The binder covered a mixed surface of helices, strands and loops on an HTH hxlR-type domain-containing protein from Gammaproteobacteria, where arginines and histidines lay among nonpolar patches. All structures and outcomes here were computed, not measured, and each effect reflects how a prediction rated the interface.

Target sequence: MIQVLAPKTLGQIHMLKCNLPSCGVARFLILLDGPWATLIVRELLRGPQRFSELRTSLTGISAHTLTHRLRRFEKSGLVMRTAYAETPPKVIYELTELGKSLEPILLTMNNWGQNIPDDVLRSAIVNDNEM

Starting minibinder: MEELQKEFQEFSEEDRQKFRRIFEAIRNGEIKSEDEAYEWLNYYGLAADPKIDWFARYLKALQ

The predicted pose of the binder on its target:
């Protein structure tokens, strides 16, 4: 029987509750889950961006969703945010070194995706619309 | 509407003052779009739950 030590600090509680996966893909998905995560990183690989610039380039993302994802990236150390006291206020997002290390992964994803035949993609879209 | 006001009163006074500046900026036309409203939210460091979700509901109620 494994006796669970009962740590009372936040850090100790985190360690107790968190059996991190050993699979690298599963570890990756803890940071980069959902439909927008890799697309946001793709845009930030182009350089520092304003919030409004990300909204424009990521067609269909809501401001609410983008705000949540950027906050998660900031907390996880993938993105840094710089706020400028201007009129109007300006906020710039950019990748950290950890965030930039995703570039080879995104390049591979892009190459794989560009080699998918159009009819395969159209079939996937039609099936989702009929669901 | 009363639920939004009740929740707002539960935020810290510091956060409420920052929100009131945003509300004023919406009222006086400094903020002209949803994207600008969220940029101000991010600027003031209010972009954390439950404040993000509250703000989304506030903006929807203005429409």
């Amino acid at each position: 029987m494994i006796q669970v030590l009962a740590p009372k600090t936040l850090g100790q509680i985190h360690m107790l509750k968190c059996n991190l996966p050993s699979c690298g893909v599963a570890r990756f998905l803890i940071l980069l889950d959902g439909p927008w995560a890799t697309l946001i990183v793709r845009e930030l690989l182009r350089g520092p961006q304003r919030f409004s610039e990300l909204r424009t380039s990521l067609t269909g993302i809501s401001a609410h969703t983008l705000t949540h994802r950027l906050r998660r990236f900031e907390k996880s150390g993938l993105v840094m945010r710089t706020a400028y006291a201007e009129t109007p206020p300006k906020v710039i997002y950019e990748l950290t070194e950890l965030g930039k290390s995703l570039e080879p992964i995104l390049l591979t994803m892009n190459n794989w995706g560009q080699n998918i035949p159009d009819d395969v993609l159209r079939s996937a879209i039609v099936n989702d619309n009929e669901m | 509407m009363e639920e939004l006001q009740k929740e707002f009163q539960e935020f810290s006074e510091e956060d409420r003052q920052k929100f009131r500046r945003i509300f004023e900026a919406i009222r006086n036309g400094e903020i002209k779009s949803e994207d600008e409203a969220y940029e101000w939210l991010n600027y003031y460091g209010l972009a954390a739950d439950p404040k993000i979700d509250w703000f989304a509901r506030y903006l929807k109620a203005l429409q």

The binder's helix 3 made most of the contacts. Its Glu34 and Asp35 formed salt bridges with target Arg55, and Glu39 with target Arg50. Tyr38 lay against the target's Phe51, Ala63, His64 and Thr67, while Trp40 and Tyr43 covered the strand and loop around target Pro89. From binder helix 4, Ile52, Asp53 and Ala56 met the target helix carrying His64, Thr67 and His68.

### Variant 1

With N42G, the design was expected to bind about as well as before, so the start remained the current lead. Binder Asn42 had hydrogen-bonded to target Tyr93, and glycine gave that up while keeping the backbone bond to target Arg81. New contacts, including one from the backbone of binder Tyr43 to the same arginine, may have offset the losses.

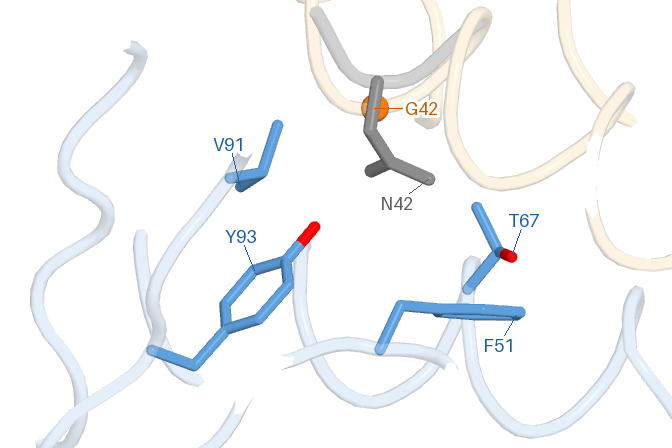
N42G, with the old side chain in gray, the new residue in orange, and target Phe51, Thr67, Val91 and Tyr93 in blue. Only one of the repeated predictions is pictured each time, with dashes for its possible hydrogen bonds; a bond that most other predictions lack is treated as absent in the text.

### Variant 2

The pair Y38F and E39W was expected to make a much weaker binder, and no reliable complex emerged. One mutation removed Tyr38's hydroxyl, and the other replaced the acid paired with target Arg50 by a bulky ring. Either could have been responsible.

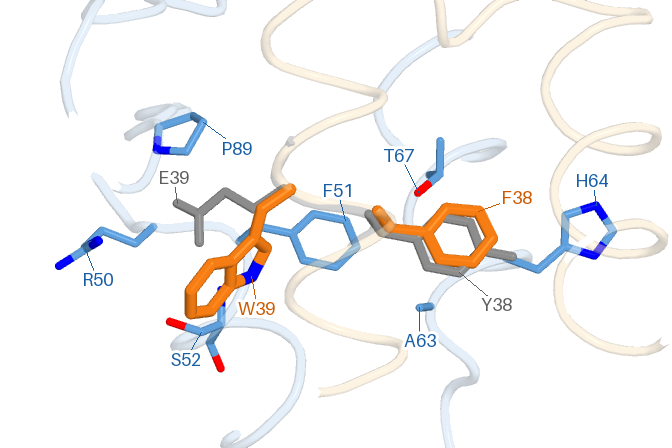
Y38F and E39W near target Arg50, Phe51, His64 and Thr67.

### Variant 3

Combining F8L with N42G gave what was expected to be a stronger binder, and it became the current lead. Gly42 again kept its backbone bond to target Arg81. Since N42G alone had been neutral, the comparison pointed to F8L, at least alongside glycine. Position 8, in helix 1, had no steady target contact before or after, so leucine may have acted through the binder's own packing.

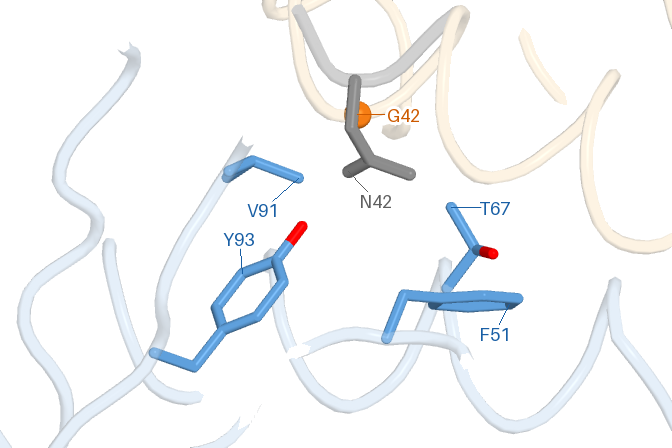
N42G beside target Phe51, Thr67, Val91 and Tyr93.

### Variant 4

Y38Q alone was expected to yield a much weaker binder. The tyrosine had rested against target Ala63, His64 and Thr67, and with glutamine the binder could not be placed confidently. A flexible, polar amide was probably a poor substitute for the ring's broad packing surface.

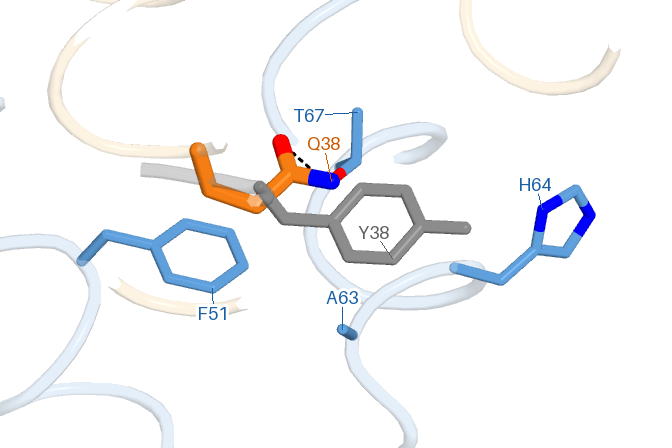
Y38Q among target Phe51, Ala63, His64 and Thr67.

### Variant 5

Carrying Q5L, A47L and A56S, this variant was expected to be a much stronger binder, and all three mutations entered the current lead. In the binder loop after helix 3, Ala47 had touched target Thr67 and Arg71, whereas leucine lay against Arg71 and Arg81. Arginine has a hydrocarbon stem that can make a good partner for leucine.

Binder Ser56 met target His64 more fully than alanine had, and Asp53 regained a hydrogen bond to target His68. Position 5, in helix 1, still had no steady target contact. This variant alone could not apportion the credit.

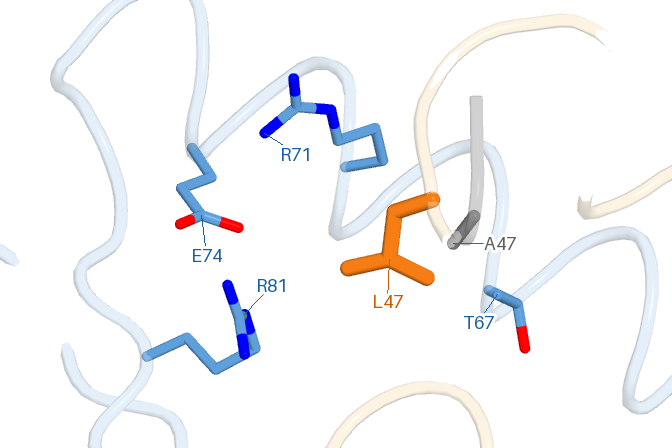
A47L with target Thr67, Arg71, Glu74 and Arg81.

### Variant 6

A much weaker binder was expected from G42Q with I52H, which left the binding mode uncertain. Glutamine added bulk where the binder's backbone bonded to target Arg81, while histidine put a polar ring where Ile52 had fitted against target Thr67 and His68. Crowding or lost nonpolar packing could have explained it.

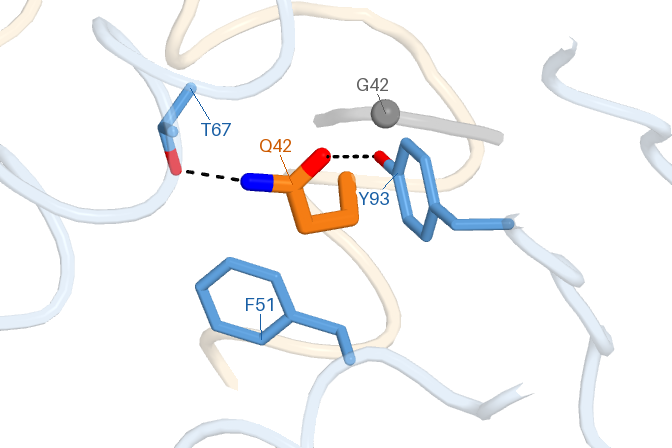
G42Q near target Phe51, Thr67 and Tyr93.

### Variant 7

Y38V, Y43I and S56Y together were expected to produce a far weaker binder, with no dependable placement on the target. Two broad rings on helix 3 became smaller branched side chains, and the small serine against target His64 became a large ring. The set may have opened gaps in one area while crowding another.

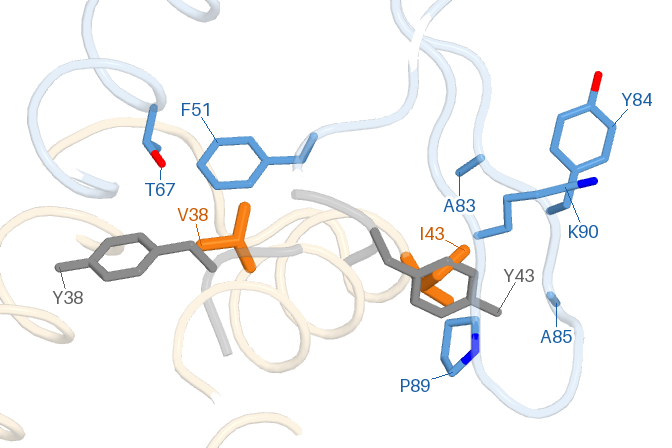
Y43I and Y38V with target Phe51, Thr67, Tyr84 and Pro89.

### Variant 8

The variant with Y38A and L41Y was expected to be a much weaker binder. Alanine removed the ring lying on target Phe51 and its neighbors. Binder Leu41, a helical turn away, had only grazed target Thr67, and a tyrosine there evidently did not compensate, as no convincing complex formed.

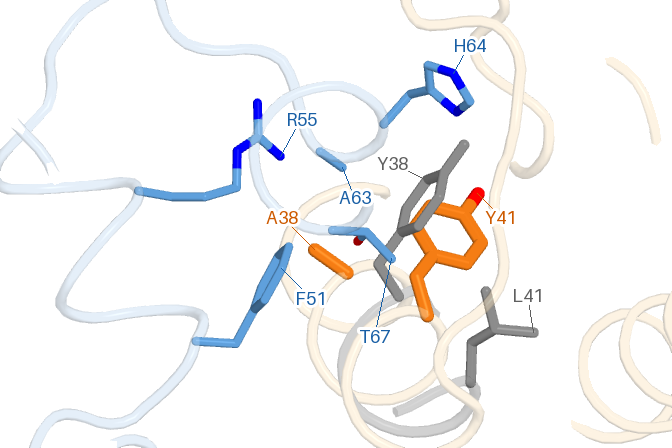
Y38A and L41Y beside target Phe51, Ala63, His64 and Thr67.

### Variant 9

Reverting one loop residue, L47A, was expected to leave a much weaker binder. Leucine had leaned on target Arg71 and Arg81, but alanine only brushed Thr67 and Arg71. This isolated Leu47 as an important part of variant 5's gain, probably because it was long enough to span both arginines.

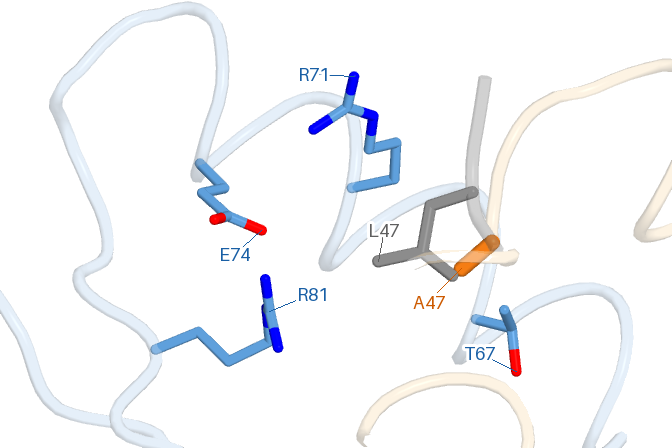
L47A facing target Thr67, Arg71, Glu74 and Arg81.

### Variant 10

With W40I, G42D and Y43W, the expectation was a far weaker binder. Both rings touching target Pro89 changed, one to a smaller aliphatic group and one to a larger ring, while position 42 gained a charge near target Arg81. Without a trustworthy structure, the cause stayed unresolved.

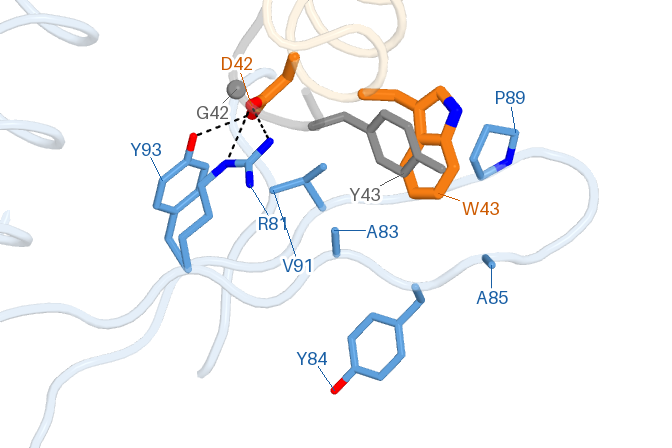
Y43W and G42D near target Arg81, Tyr84, Pro89 and Tyr93.

### Variant 11

The combination of E39D, L47V and D53V was expected to be a much weaker binder and had no well-defined bound position. Shorter side chains at 39 and 47 may have fallen short of their target arginines. Valine at 53 also lacked the carboxylate that had hydrogen-bonded to target His64 and His68.

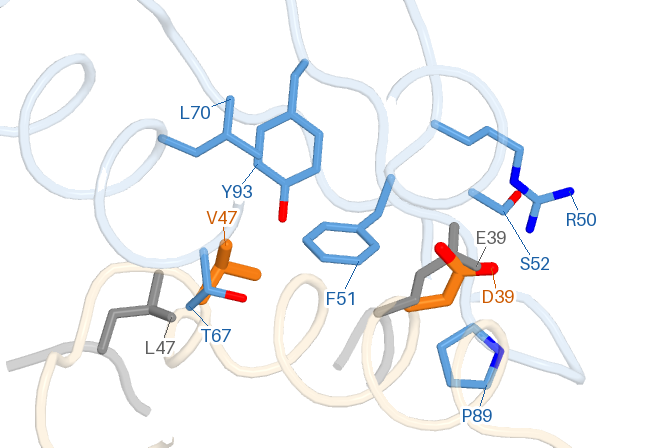
E39D and L47V with target Arg50, Phe51, Thr67 and Tyr93.

### Variant 12

E39L, W40F and L47D were expected to give a much weaker binder. Leu39 still touched target Phe51 and Val91 but lost the salt bridge to Arg50, and Phe40 lay on target Pro88 and Pro89. Asp47 formed new salt bridges with target Arg71 and Arg81, yet these did not rescue the set. Exposed charge pairs must compete with water, so they may not have repaid the loss of leucine's packing and the other changes.

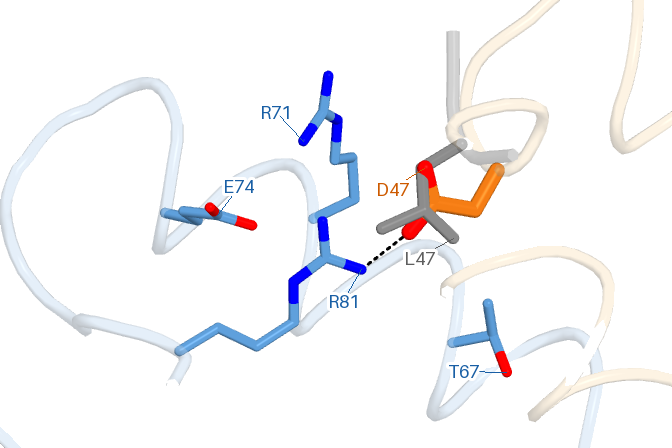
L47D beside target Thr67, Arg71, Glu74 and Arg81.

### Variant 13

A far weaker binder was expected after E34D, Y43A and I52L, and its docking was unclear. Alanine stripped away the ring covering target Ala83, Tyr84, Ala85 and Pro89. That was the most drastic chemical change, but shortening the acid at target Arg55 or reshaping binder Ile52 could also have mattered.

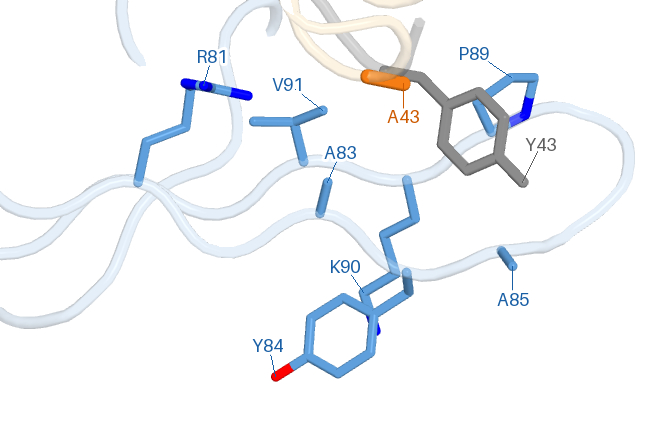
Y43A with target Ala83, Tyr84, Ala85 and Pro89.

### Variant 14

Introducing D35I, Y38L and I52A was expected to make the design a much weaker binder. The mutations removed a charge partner for target Arg55 and shrank two side chains touching target Thr67. No reliable complex was available to show which loss counted most.

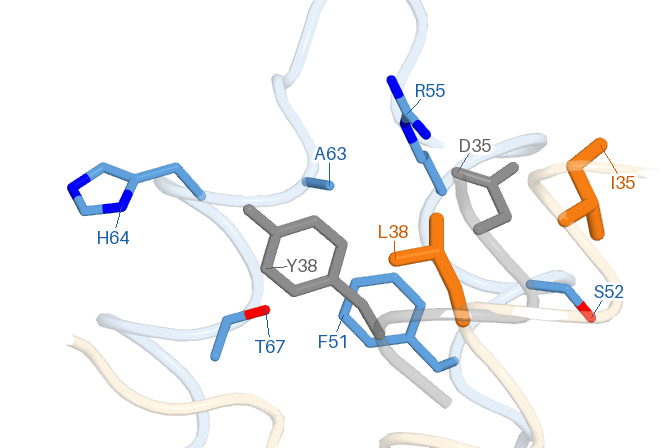
Y38L and D35I near target Phe51, Arg55, His64 and Thr67.

### Variant 15

The W40M and I52Q variant was expected to be a much weaker binder and could not be positioned with confidence. Flexible methionine replaced the flat ring on target Pro89, and a polar amide replaced the hydrocarbon against target Thr67 and His68. Both plausibly loosened the packing.

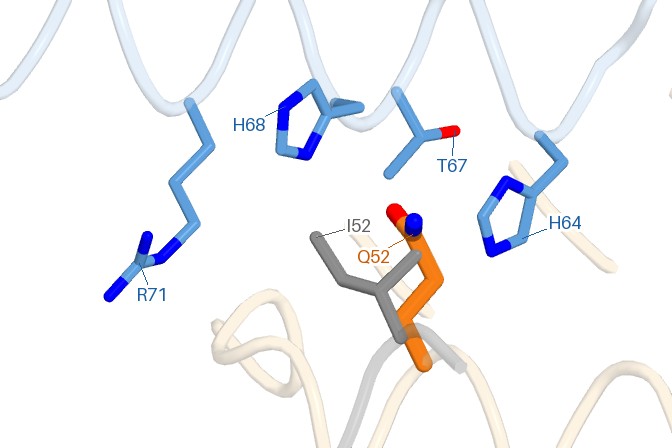
I52Q facing target His64, Thr67, His68 and Arg71.

### Variant 16

D35N, L47G and P50E were expected to result in a weaker binder. Asn35 traded the salt bridge with target Arg55 for a hydrogen bond, and Gly47 hardly reached target Arg71. Position 50, in helix 4, made no steady target contact either way. The setback was smaller than for L47A alone, so glycine's flexibility or the accompanying mutations may have softened the loss of leucine.

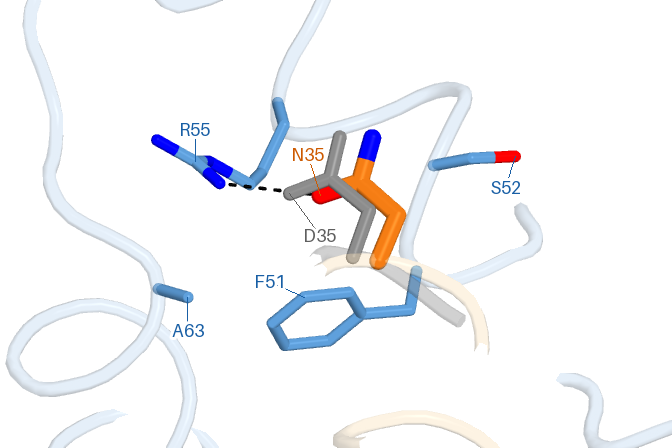
D35N with target Phe51, Ser52, Arg55 and Ala63.

### Variant 17

With the loop mutation A48S, the design was expected to be a stronger binder and became the current lead. Neither residue at 48 steadily touched the target. Elsewhere, binder Asp35 gained contact with target Ser52, and binder Asp49 hydrogen-bonded to target His68. Binder Glu39 bonded to the backbone of target Val91 but lost contact with Phe51. Serine may have adjusted the loop, though the contacts did not establish a mechanism.

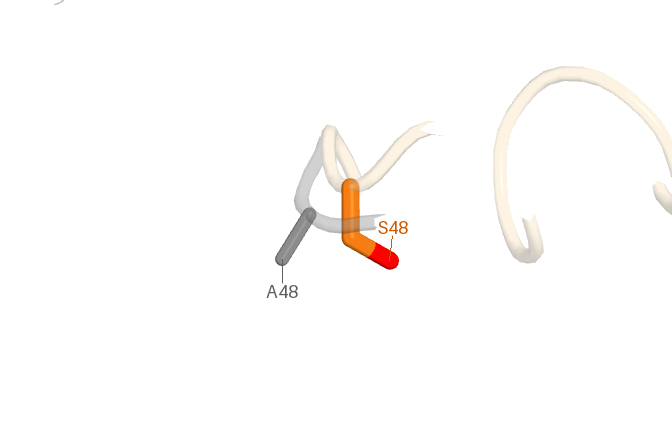
A48S, with no target residue close enough to be drawn.

### Variant 18

Together, Y38L, E39I and L47D were expected to make a far weaker binder, with no settled arrangement on the target. The set sacrificed the ring against target Phe51, the acid paired with Arg50 and the leucine across Arg71 and Arg81, so several losses probably added up.

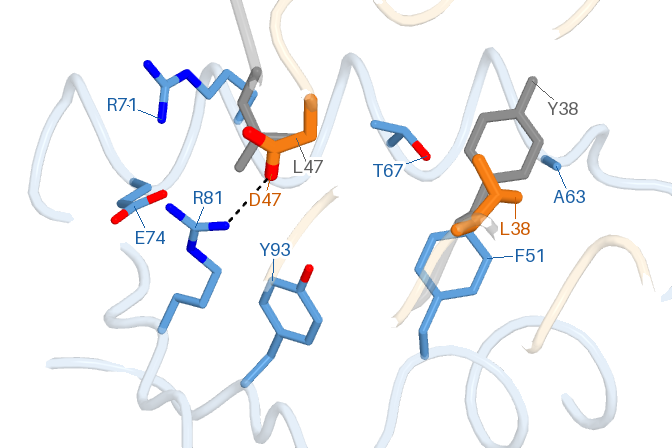
Y38L and L47D among target Phe51, Thr67, Arg71 and Arg81.

### Variant 19

The single mutation W40Y was expected to give a much weaker binder. Tyrosine rested on target Pro89 just as tryptophan had, so the contacts did not explain the drop. Proline often stacks well on aromatic faces, and tryptophan's larger one may have suited it better.

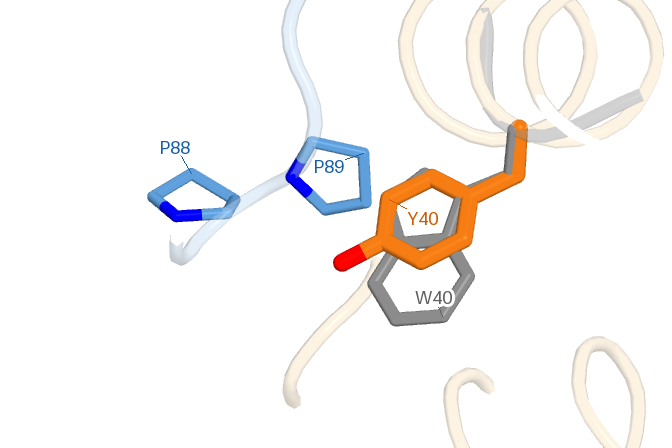
W40Y beside target Pro88 and Pro89.

### What the predictions favored

The best design was variant 17, which carried Q5L, F8L, N42G, A47L, A48S and A56S. It had a confidently modelled interface and was expected to be a much stronger binder than the start.

Final sequence: MEELLKELQEFSEEDRQKFRRIFEAIRNGEIKSEDEAYEWLGYYGLLSDPKIDWFSRYLKALQ

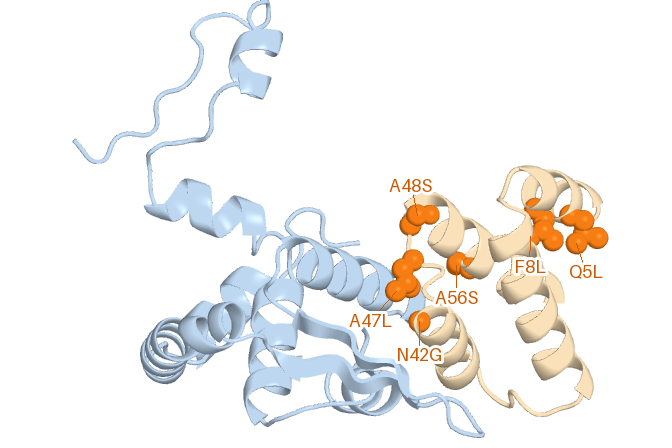
The final complex, with the target in pale blue, the binder in pale orange and side chains that differ from the start as orange spheres.

The predictions most clearly favored three large binder side chains, each tested by a single mutation: Tyr38 against target Phe51, Ala63, His64 and Thr67, Trp40 on target Pro89, and Leu47 across target Arg71 and Arg81. Binder Leu8 and Ser48 seemed to help indirectly, and glycine sufficed at 42, where the backbone made the contact.

Other preferences were less certain because those positions changed only in combinations. The best design kept acids at 34, 35 and 39 for target Arg55 and Arg50, and tyrosine at 43 over the target's strand and loop. It met the target's histidine-bearing helix with nonpolar Ile52, small Ser56, and hydrogen-bonding Asp49 and Asp53.

The changes to avoid, on these predictions, were shrinking the rings at 38 and 40, shortening Leu47 and, more tentatively, removing the acids or making position 52 polar. Even beside two target arginines, the favored residue at 47 was a hydrophobic one long enough to lie against both.